Mutating a nanobody against a thrombospondin-like N-terminal domain

A protein surface that mixes hydrocarbon with charge poses a chemical problem: a binder must cover nonpolar side chains while compensating the neighboring polar groups for the water they lose. The site considered here, on a thrombospondin-like N-terminal domain-containing protein from Euteleosteomorpha, was such a mixture, spread over strands and loops. The binder was a 119-residue nanobody. All structures and judgments of binding described below were computed, and none was measured.

Target sequence: MIYTVCSQCESILPFSGPSIVNHPSSEPVDVLKVLEFQNYPEGVRKTSGFCTNRRASKPDTAYRVAKQVQFSVPTTQLFPGGVFPEDFSILTTVRPKSGLQSFLLSIYNEQGVQQLGVEVGRSPVFLYEDQTGKPAPEDYPLFSTLNLADGKWHRVAISVEKKTVTIIVDCKKKIAKPLLRSDQASVSTNGITVFGTRILDEEVFQGDIQQLLIVPDAKAAYDYCEHYSPDCDTPHGDSLQAQEPEEEVSQPGRMRRVFNCSST

Starting nanobody: EVQLVESGGGLVQPGGSLRLSCAASGFTISNSELSWVRQAPGKGLEWVSYIFVSIDYTNYADSVKGRFTISRDNSKNTLYLQMNSLRAEDTASYYCARRAKEGGGYDVWGQGTLVTVSS

Predicted complex (target, then binder):
């Protein structure tokens, strides 16, 4: 018996019978967990999260990402069934450094073509390009009225459903745009996923991040504040944890993650 | 003046080896995606290999896996393709190219260097 769909991201479906058809997993993909942020790899440290005072639960914690730190993982580690959902949500709780303009998440196919990108900054783009090359770059959705890098925490939800992308910021500002992808659009799982940048970009994400989920349900974006990021009585209660990172991590090569994908 | 210039092509016997170079100018390769693409006589373009220089991630077409190695020297701003165990089927013009920041295309191409594998 399966409990209520999508109400709890941490739920593991107790019994899913063998699938006859390749279906996306119903489980949310926790990108930060796959990147092992809970183990505080070099360049990642613990900080206060979005909410420091909750009546019914512990205060939030988050990850502070140092300057010039990026991570990557084979995309099959996010989607071990080999199927990226056609319709989905991306849910993130993030505080980019003020004035930052970088990709938070980039997914490349096996030939090195970027098929997905979530940008944080002023006028962020949602980069989506299916197996046929659609949409073309001039048609990528651009959210020109947003600034996600104003130094504040943001709860950002992105819904991709059919030929529409909708961004929902802070549980209230909602903007929908056409997503001019082909019918049966797909994103390959046979390449690499990069956190914190896009190749050829000089800027790398710096700031605080609490959550980054990919959910195989376009509707999850609309329920983010109720189901994935519950109400908070007091955001930003710890001012010492709100300061921007001042450390610079300097290393040969820019990658902080070993390619070892044996995460058993 | 963004430019890529290939060199190192030539005639080589089957089973032989050859190293191609691709010198970049007008940009630094350290944060680029660079590819080798080849065109056999009378055929279309075939992707061979790419490198994401900043993360040192590489991938190869199945037809060349285990025989070809892409690499670079950031201090010389140069990309390389080491080709071993060459076969007649590897005869082609070899181009290096930079992936465009947006889309799936390439925004900078070299002029190509010819590799002929023949006894």
């Amino acid at each position: 018996m399966i409990y209520t769909v999508c109400s709890q991201c941490e739920s593991i479906l107790p019994f899913s019978g063998p699938s006859i058809v390749n279906h996306p997993s119903s489980e949310p993909v926790d990108v930060l967990k796959v990147l092992e942020f809970q183990n505080y790899p070099e360049g990642v440290r613990k900080t206060s999260g979005f909410c420091t005072n909750r009546r019914a639960s512990k205060p939030d914690t988050a990850y502070r990402v140092a300057k010039q730190v990026q991570f990557s993982v084979p995309t099959t580690q996010l989607f071990p069934g080999g199927v990226f959902p056609e319709d989905f949500s991306i849910l993130t709780t993030v505080r980019p450094k003020s004035g930052l303009q970088s990709f938070l998440l980039s997914i490349y196919n096996e030939q090195g073509v970027q098929q997905l990108g979530v940008e944080v900054g002023r006028s962020p783009v949602f980069l989506y390009e299916d197996q046929t090359g659609k949409p073309a770059p001039e048609d990528y959705p651009l959210f020109s009225t947003l600034n996600l890098a104003d130094g504040k925490w943001h709860r950002v939800a992105i819904s991709v459903e059919k030929k529409t992308v909708t961004i929902i910021v802070d549980c209230k500002k909602k903007i929908a745009k056409p997503l001019l992808r082909s019918d049966q659009a797909s994103v390959s799982t046979n390449g690499i996923t990069v956190f914190g940048t896009r190749i050829l970009d000089e800027e790398v994400f710096q700031g605080d991040i609490q959550q980054l989920l990919i959910v195989p349900d376009a509707k999850a974006a609309y329920d983010y504040c109720e189901h994935y990021s519950p109400d908070c009585d007091t955001p930003h209660g710890d001012s010492l944890q709100a300061q921007e990172p001042e450390e610079e991590v300097s290393q040969p090569g820019r990658m902080r993650r070993v390619f070892n994908c044996s995460s058993t | 003046e963004v430019q890529l210039v290939e060199s190192g092509g030539g005639l080589v016997q089957p089973g032989g080896s050859l190293r191609l170079s691709c010198a970049a100018s007008g940009f630094t390769i350290s944060n680029s995606e660079l590819s080798w693409v080849r065109q056999a006589p009378g055929k279309g373009l075939e992707w061979v290999s790419y490198i994401f220089v900043s993360i040192d991630y590489t991938n190869y077409a199945d037809s060349v896996k285990g025989r070809f190695t892409i690499s670079r020297d950031n201090s010389k701003n140069t990309l390389y393709l080491q080709m071993n165990s060459l076969r007649a089927e590897d005869t082609a013009s070899y181009y290096c190219a930079r992936r465009a920041k947006e889309g799936g295309g390439y925004d900078v191409w070299g002029q190509g260097t010819l590799v002929t594998v023949s006894s």

Residues are numbered sequentially along each chain, without an antibody numbering scheme. In the starting model, the nanobody's CDR2 loop lay against target residues Tyr108, Ile192 and Ile199 and the loop from Glu110 to Gly112, while CDR3 reached Pro137 and the stretch from Arg198 to Asp201. Each round mutated the running best, initially the starting nanobody, and was compared with it.

(1) The first round changed Ile55 to His in CDR2 and Arg99 to Ser in CDR3. Ile55 had only grazed the target's Gln70, Ser72, Ile192 and Val194, whereas Arg99 had hydrogen-bonded to the backbone of target Gln111. The variant was expected to be a much weaker binder and was discarded. It could not be placed reliably on the target. Serine was probably too short to replace the arginine's bond, but the two mutations' effects could not be separated.

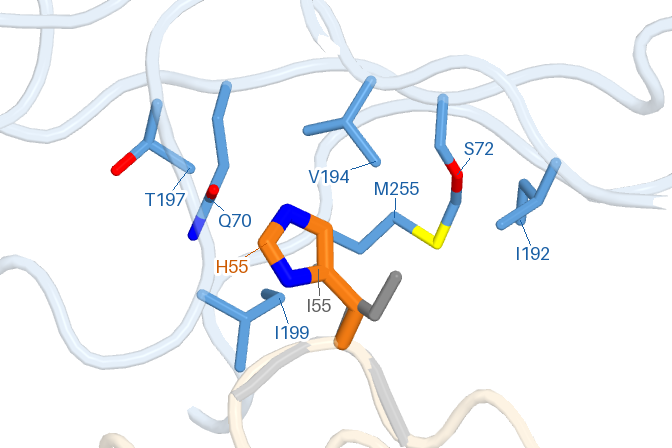
Ile55 to His, overlaid on the earlier pose near target Gln70, Ser72, Ile192 and Val194, with the old side chain gray, the new one orange and target residues blue. The close-ups each come from a single predicted structure, whose polar contacts are dashed; a bond that most other predictions lack is treated as absent in the text.

(2) Two CDR3 mutations came next, Glu102 to Tyr and Gly104 to Ser. Glu102 had rested on target Pro137 and formed a salt bridge with Arg198, and Gly104 had lain at the margin of target Val113 and Glu129. The pair was predicted to be beneficial and entered the running best. Tyr102 packed against Pro137 and Arg198, while Ser104 met Val113 and hydrogen-bonded to Glu129. The binder's Lys101 gained a backbone hydrogen bond to Arg198 but left Leu200. Aromatic packing, the new hydrogen bonds or both may have outweighed the lost salt bridge.

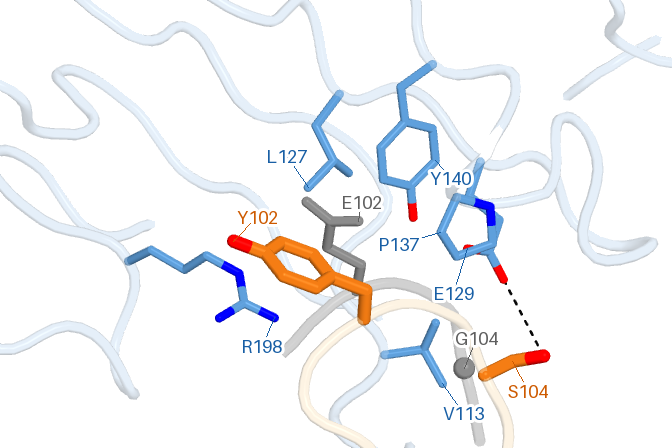
Glu102 to Tyr and Gly104 to Ser, with target Val113, Glu129, Pro137 and Arg198.

(3) Tyr102, lying against target Pro137 and Arg198, was then mutated to His. This was predicted to be strongly deleterious, so tyrosine stayed. Histidine made only faint contact with Arg198, and Lys101 lost its backbone bond to that residue, although the binder's Trp47 and Tyr50 gained contact with target Glu110. The smaller, more polar ring apparently could not cover the same surface.

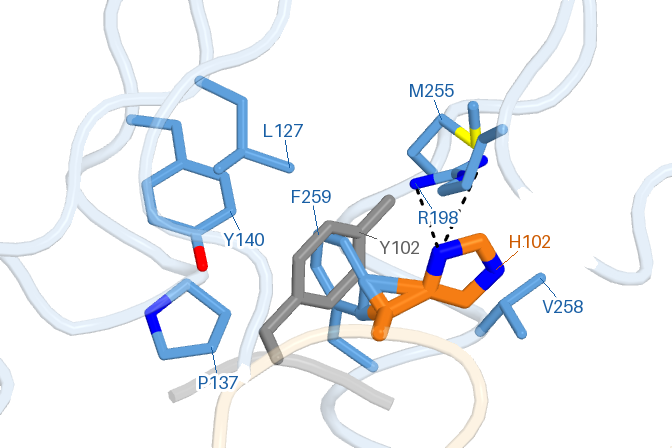
Tyr102 to His, near target Leu127, Pro137, Tyr140 and Arg198.

(4) In CDR2, Tyr50 was changed to Gln and Ile55 to Asp. The tyrosine had covered target Gln111 and Gly112, and the isoleucine now touched target Ile199. A far weaker binder was expected, and neither mutation was kept. No dependable binding arrangement emerged. Removing a ring from the target's loop and putting a charge beside Ile199 were both plausible causes.

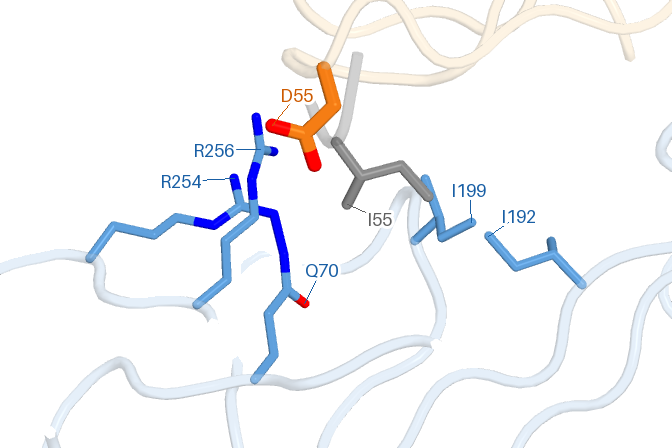
Ile55 to Asp, superimposed on the earlier pose near target Gln70, Ile192 and Ile199.

(5) Asn31 of CDR1, which just brushed target Leu200, was mutated to Lys. The change was predicted to be deleterious and was dropped. Lysine touched Leu200 just as lightly, and the binder's Tyr50 gained contact with target Glu110, so the contacts did not explain the decline.

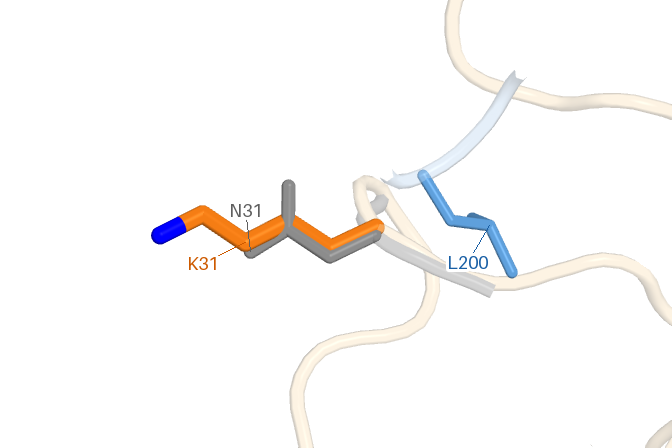
Asn31 to Lys, beside target Leu200.

(6) The same Asn31, with its marginal contact to Leu200, was next changed to Tyr. This variant was expected to be a stronger binder and became the running best. Tyr31 packed against target Glu202, suggesting that the ring supplied a contact surface that neither asparagine nor lysine had offered in this background.

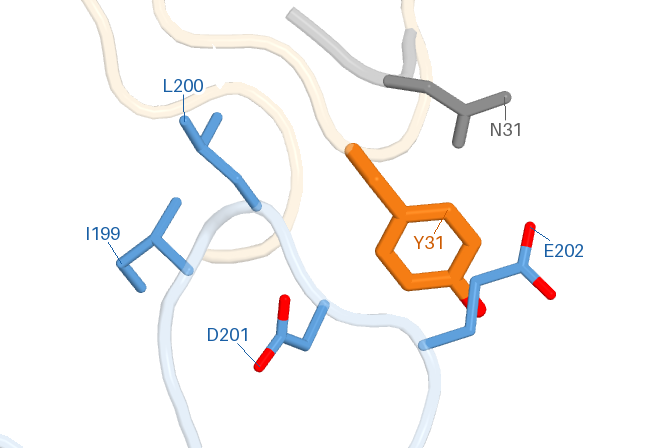
Asn31 to Tyr, with target Ile199, Leu200, Asp201 and Glu202.

(7) This round changed Ile55 to Asn, at a stage when the isoleucine packed on target Gln70 and Ile199. The mutation was predicted to be highly deleterious and was rejected. Asn55 hydrogen-bonded to target Ser72, and the binder's Tyr31 and Arg99 gained backbone-directed bonds to Leu200 and Gly112, respectively. Its Glu33 reached Ile199, while Phe52 left Gly112. The added hydrogen bonds seemingly could not repay the loss of nonpolar packing at position 55.

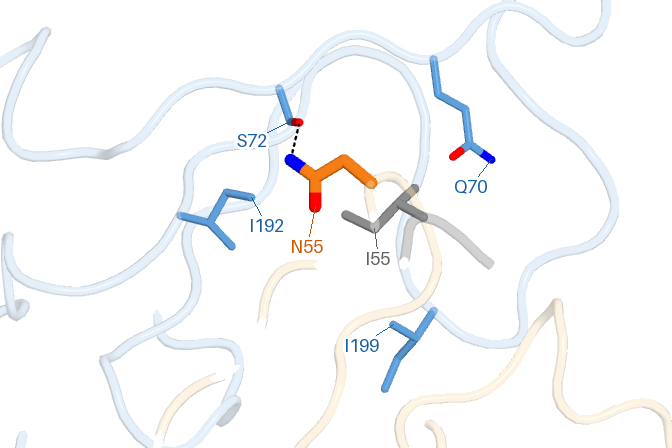
Ile55 to Asn, among target Gln70, Ser72, Ile192 and Ile199.

(8) Tyr57 to Asn and Asn59 to Ala were introduced together in CDR2. Tyr57 had rested on target Ile192, and Asn59 had hydrogen-bonded to the backbone of target Glu110. The result was expected to be a much weaker binder, leaving the running best unchanged. Its position on the target was uncertain. Alanine could not form the side-chain bond and asparagine offered little nonpolar surface, so either loss might have been responsible.

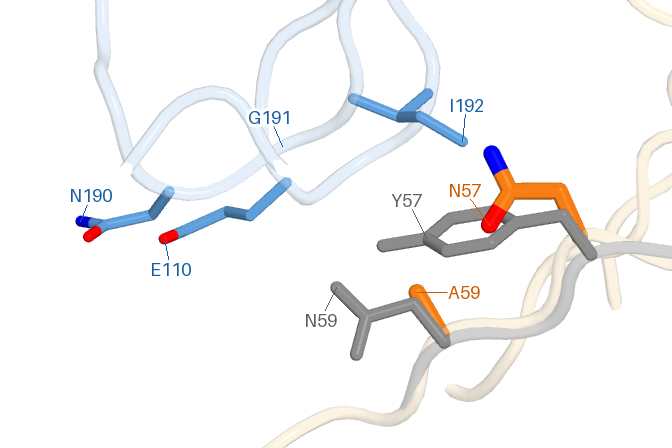
Tyr57 to Asn and Asn59 to Ala, laid over the earlier pose near target Glu110 and Ile192.

(9) Gly103 in CDR3, which skimmed target Glu129, Pro137 and Tyr140, was mutated to Asn. Glycine was retained, as the substitution was predicted to be severely deleterious. Asn103 packed on Pro137, while the neighboring Tyr102 lost its packing on both Pro137 and Arg198, and Lys101 regained Leu200. The added side chain may have displaced the tyrosine or restricted a loop conformation that glycine allowed.

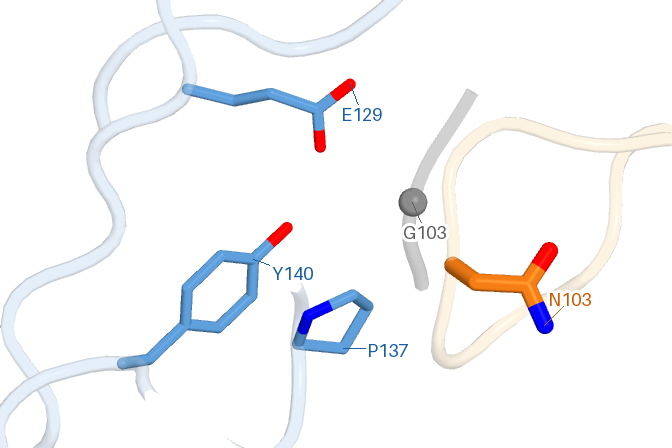
Gly103 to Asn, with target Glu129, Pro137 and Tyr140.

(10) Lys101 to Glu reversed the charge of a CDR3 residue that formed a salt bridge with target Asp201 and a backbone hydrogen bond with Arg198. A weaker binder was expected, and lysine remained. Glu101 preserved the backbone bond but lost the salt bridge, which suggested that a positive charge suited the neighborhood of Asp201 despite the nearby arginine.

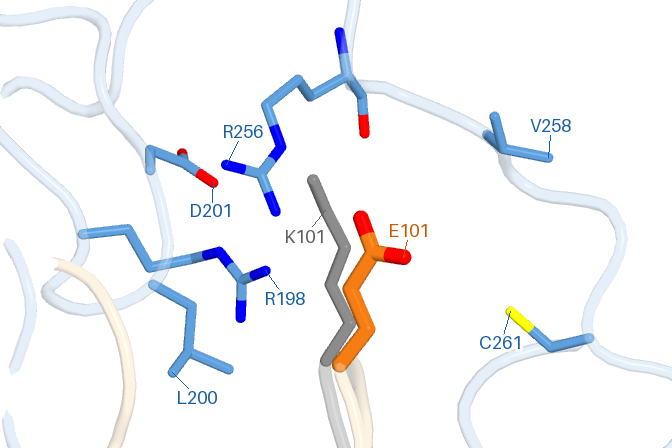
Lys101 to Glu, near target Arg198, Leu200 and Asp201.

(11) Ile55 to Ser was paired with Tyr57 to Phe. The isoleucine had packed on target Gln70 and Ile199, and the tyrosine on Ile192. The combination was predicted to be markedly deleterious and was set aside. Phe57 kept Ile192 and added Gly191, but Ser55 scarcely reached Ser72 and Ile192. Elsewhere, the binder's Glu33 and Val53 met Ile199, and Tyr50 bonded to the backbone of target Asn109. Given round 7, losing isoleucine was the likelier cause, although phenylalanine was never tested alone.

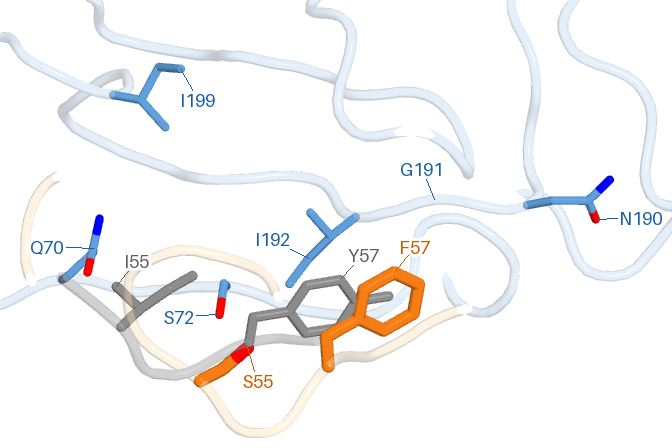
Ile55 to Ser and Tyr57 to Phe, with target Gln70, Ser72, Gly191, Ile192 and Ile199.

(12) Glu33 in CDR1, which lay against target Gly112, was mutated to Ile. The change was predicted to be beneficial and was carried forward. Ile33 kept Gly112 and also packed on Tyr108 and Ile199. The binder's Tyr31 gained a main-chain hydrogen bond with Leu200, and Tyr50 bonded to the backbone of Asn109. Phe52 shifted from Gly112 and Ile192 to Val194, and Ile55 left Ile199. A branched hydrocarbon probably suited this nonpolar patch better than a carboxylate, which is costly to remove from water.

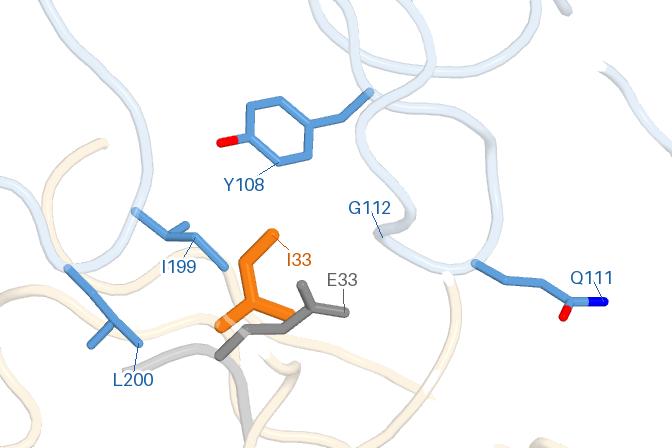
Glu33 to Ile, with target Tyr108, Gly112 and Ile199.

(13) Tyr31 to Lys was combined with Tyr102 to Trp. Tyr31 had packed on target Leu200 and Glu202, with a main-chain bond to the former. Tyr102 by then contacted target Leu127, Pro137, Tyr140 and Arg198, also hydrogen-bonding to the arginine. The double mutant was expected to be a stronger binder and replaced the running best. Trp102 lost that bond but kept the packing and extended it to Phe103, Val125 and Arg257 of the target. Lys31 retained the Leu200 bond and added one to the backbone of Glu202, while Ser104 gained a bond to Glu129. The larger indole plausibly filled the hydrophobic surface more completely, but neither mutation was isolated in this background.

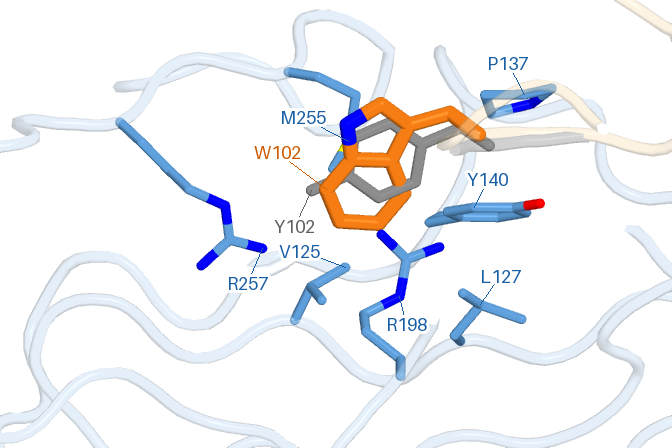
Tyr102 to Trp, with target Val125, Leu127, Pro137, Tyr140, Arg198 and Arg257.

(14) Ser104, which touched target Val113 and bonded to Glu129 through both backbone and side chain, was changed to Val. The mutation was predicted to be neutral, and serine was kept. Val104 packed on both residues without the hydrogen bonds, so nonpolar contact may have roughly offset their loss.

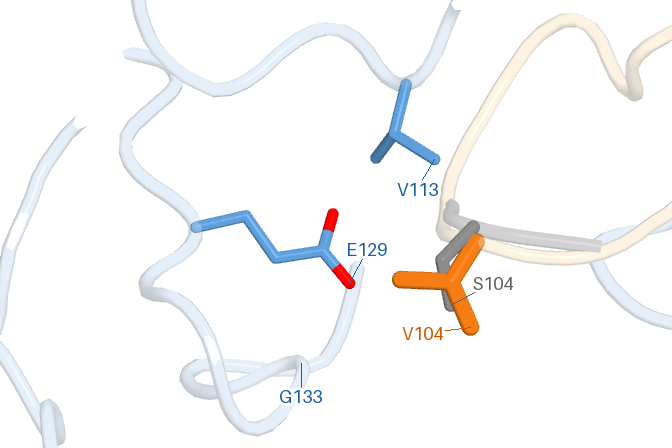
Ser104 to Val, beside target Val113 and Glu129.

The best design overall came from round 13. It carried Asn31 to Lys, Glu33 to Ile, Glu102 to Trp and Gly104 to Ser, had a confidently modelled interface, and was expected to be a far stronger binder than the starting nanobody.

Final nanobody: EVQLVESGGGLVQPGGSLRLSCAASGFTISKSILSWVRQAPGKGLEWVSYIFVSIDYTNYADSVKGRFTISRDNSKNTLYLQMNSLRAEDTASYYCARRAKWGSGYDVWGQGTLVTVSS

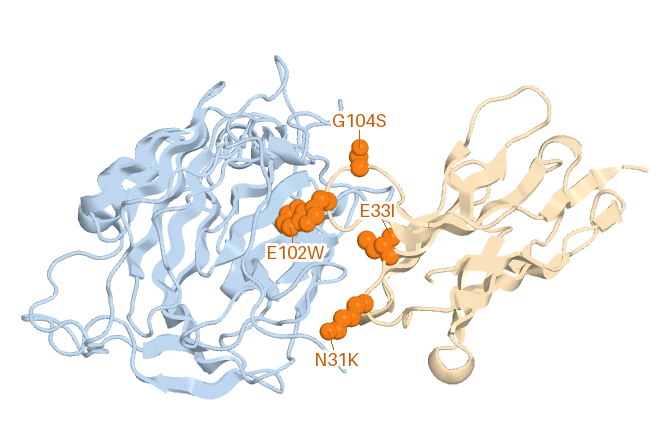
The final complex, with the target pale blue, the binder pale orange and the side chains that differ from the start as orange spheres.

Taken together, the predictions favored nonpolar cover at two regions of the target. Around Leu127, Pro137, Tyr140 and Arg198, they favored a large aromatic residue at binder position 102, with glycine beside it at 103. Across Tyr108, Ile192 and Ile199, they favored isoleucine at 33 and 55, accompanied by the unchanged Phe52. A positive charge at 101 suited target Asp201. The binder's Tyr50, Asn59 and Arg99 bonded to the target backbone from Asn109 to Gly112, and Tyr57 covered Ile192, but these were only mutated in pairs, so their individual importance remained uncertain. Position 104 accepted serine or valine, while at 31 tyrosine was favored over asparagine and lysine was retained only alongside Trp102. The predictions argued against histidine at 102, asparagine at 103, glutamate at 33 or 101, and polar replacements for Ile55, even one that made a new hydrogen bond.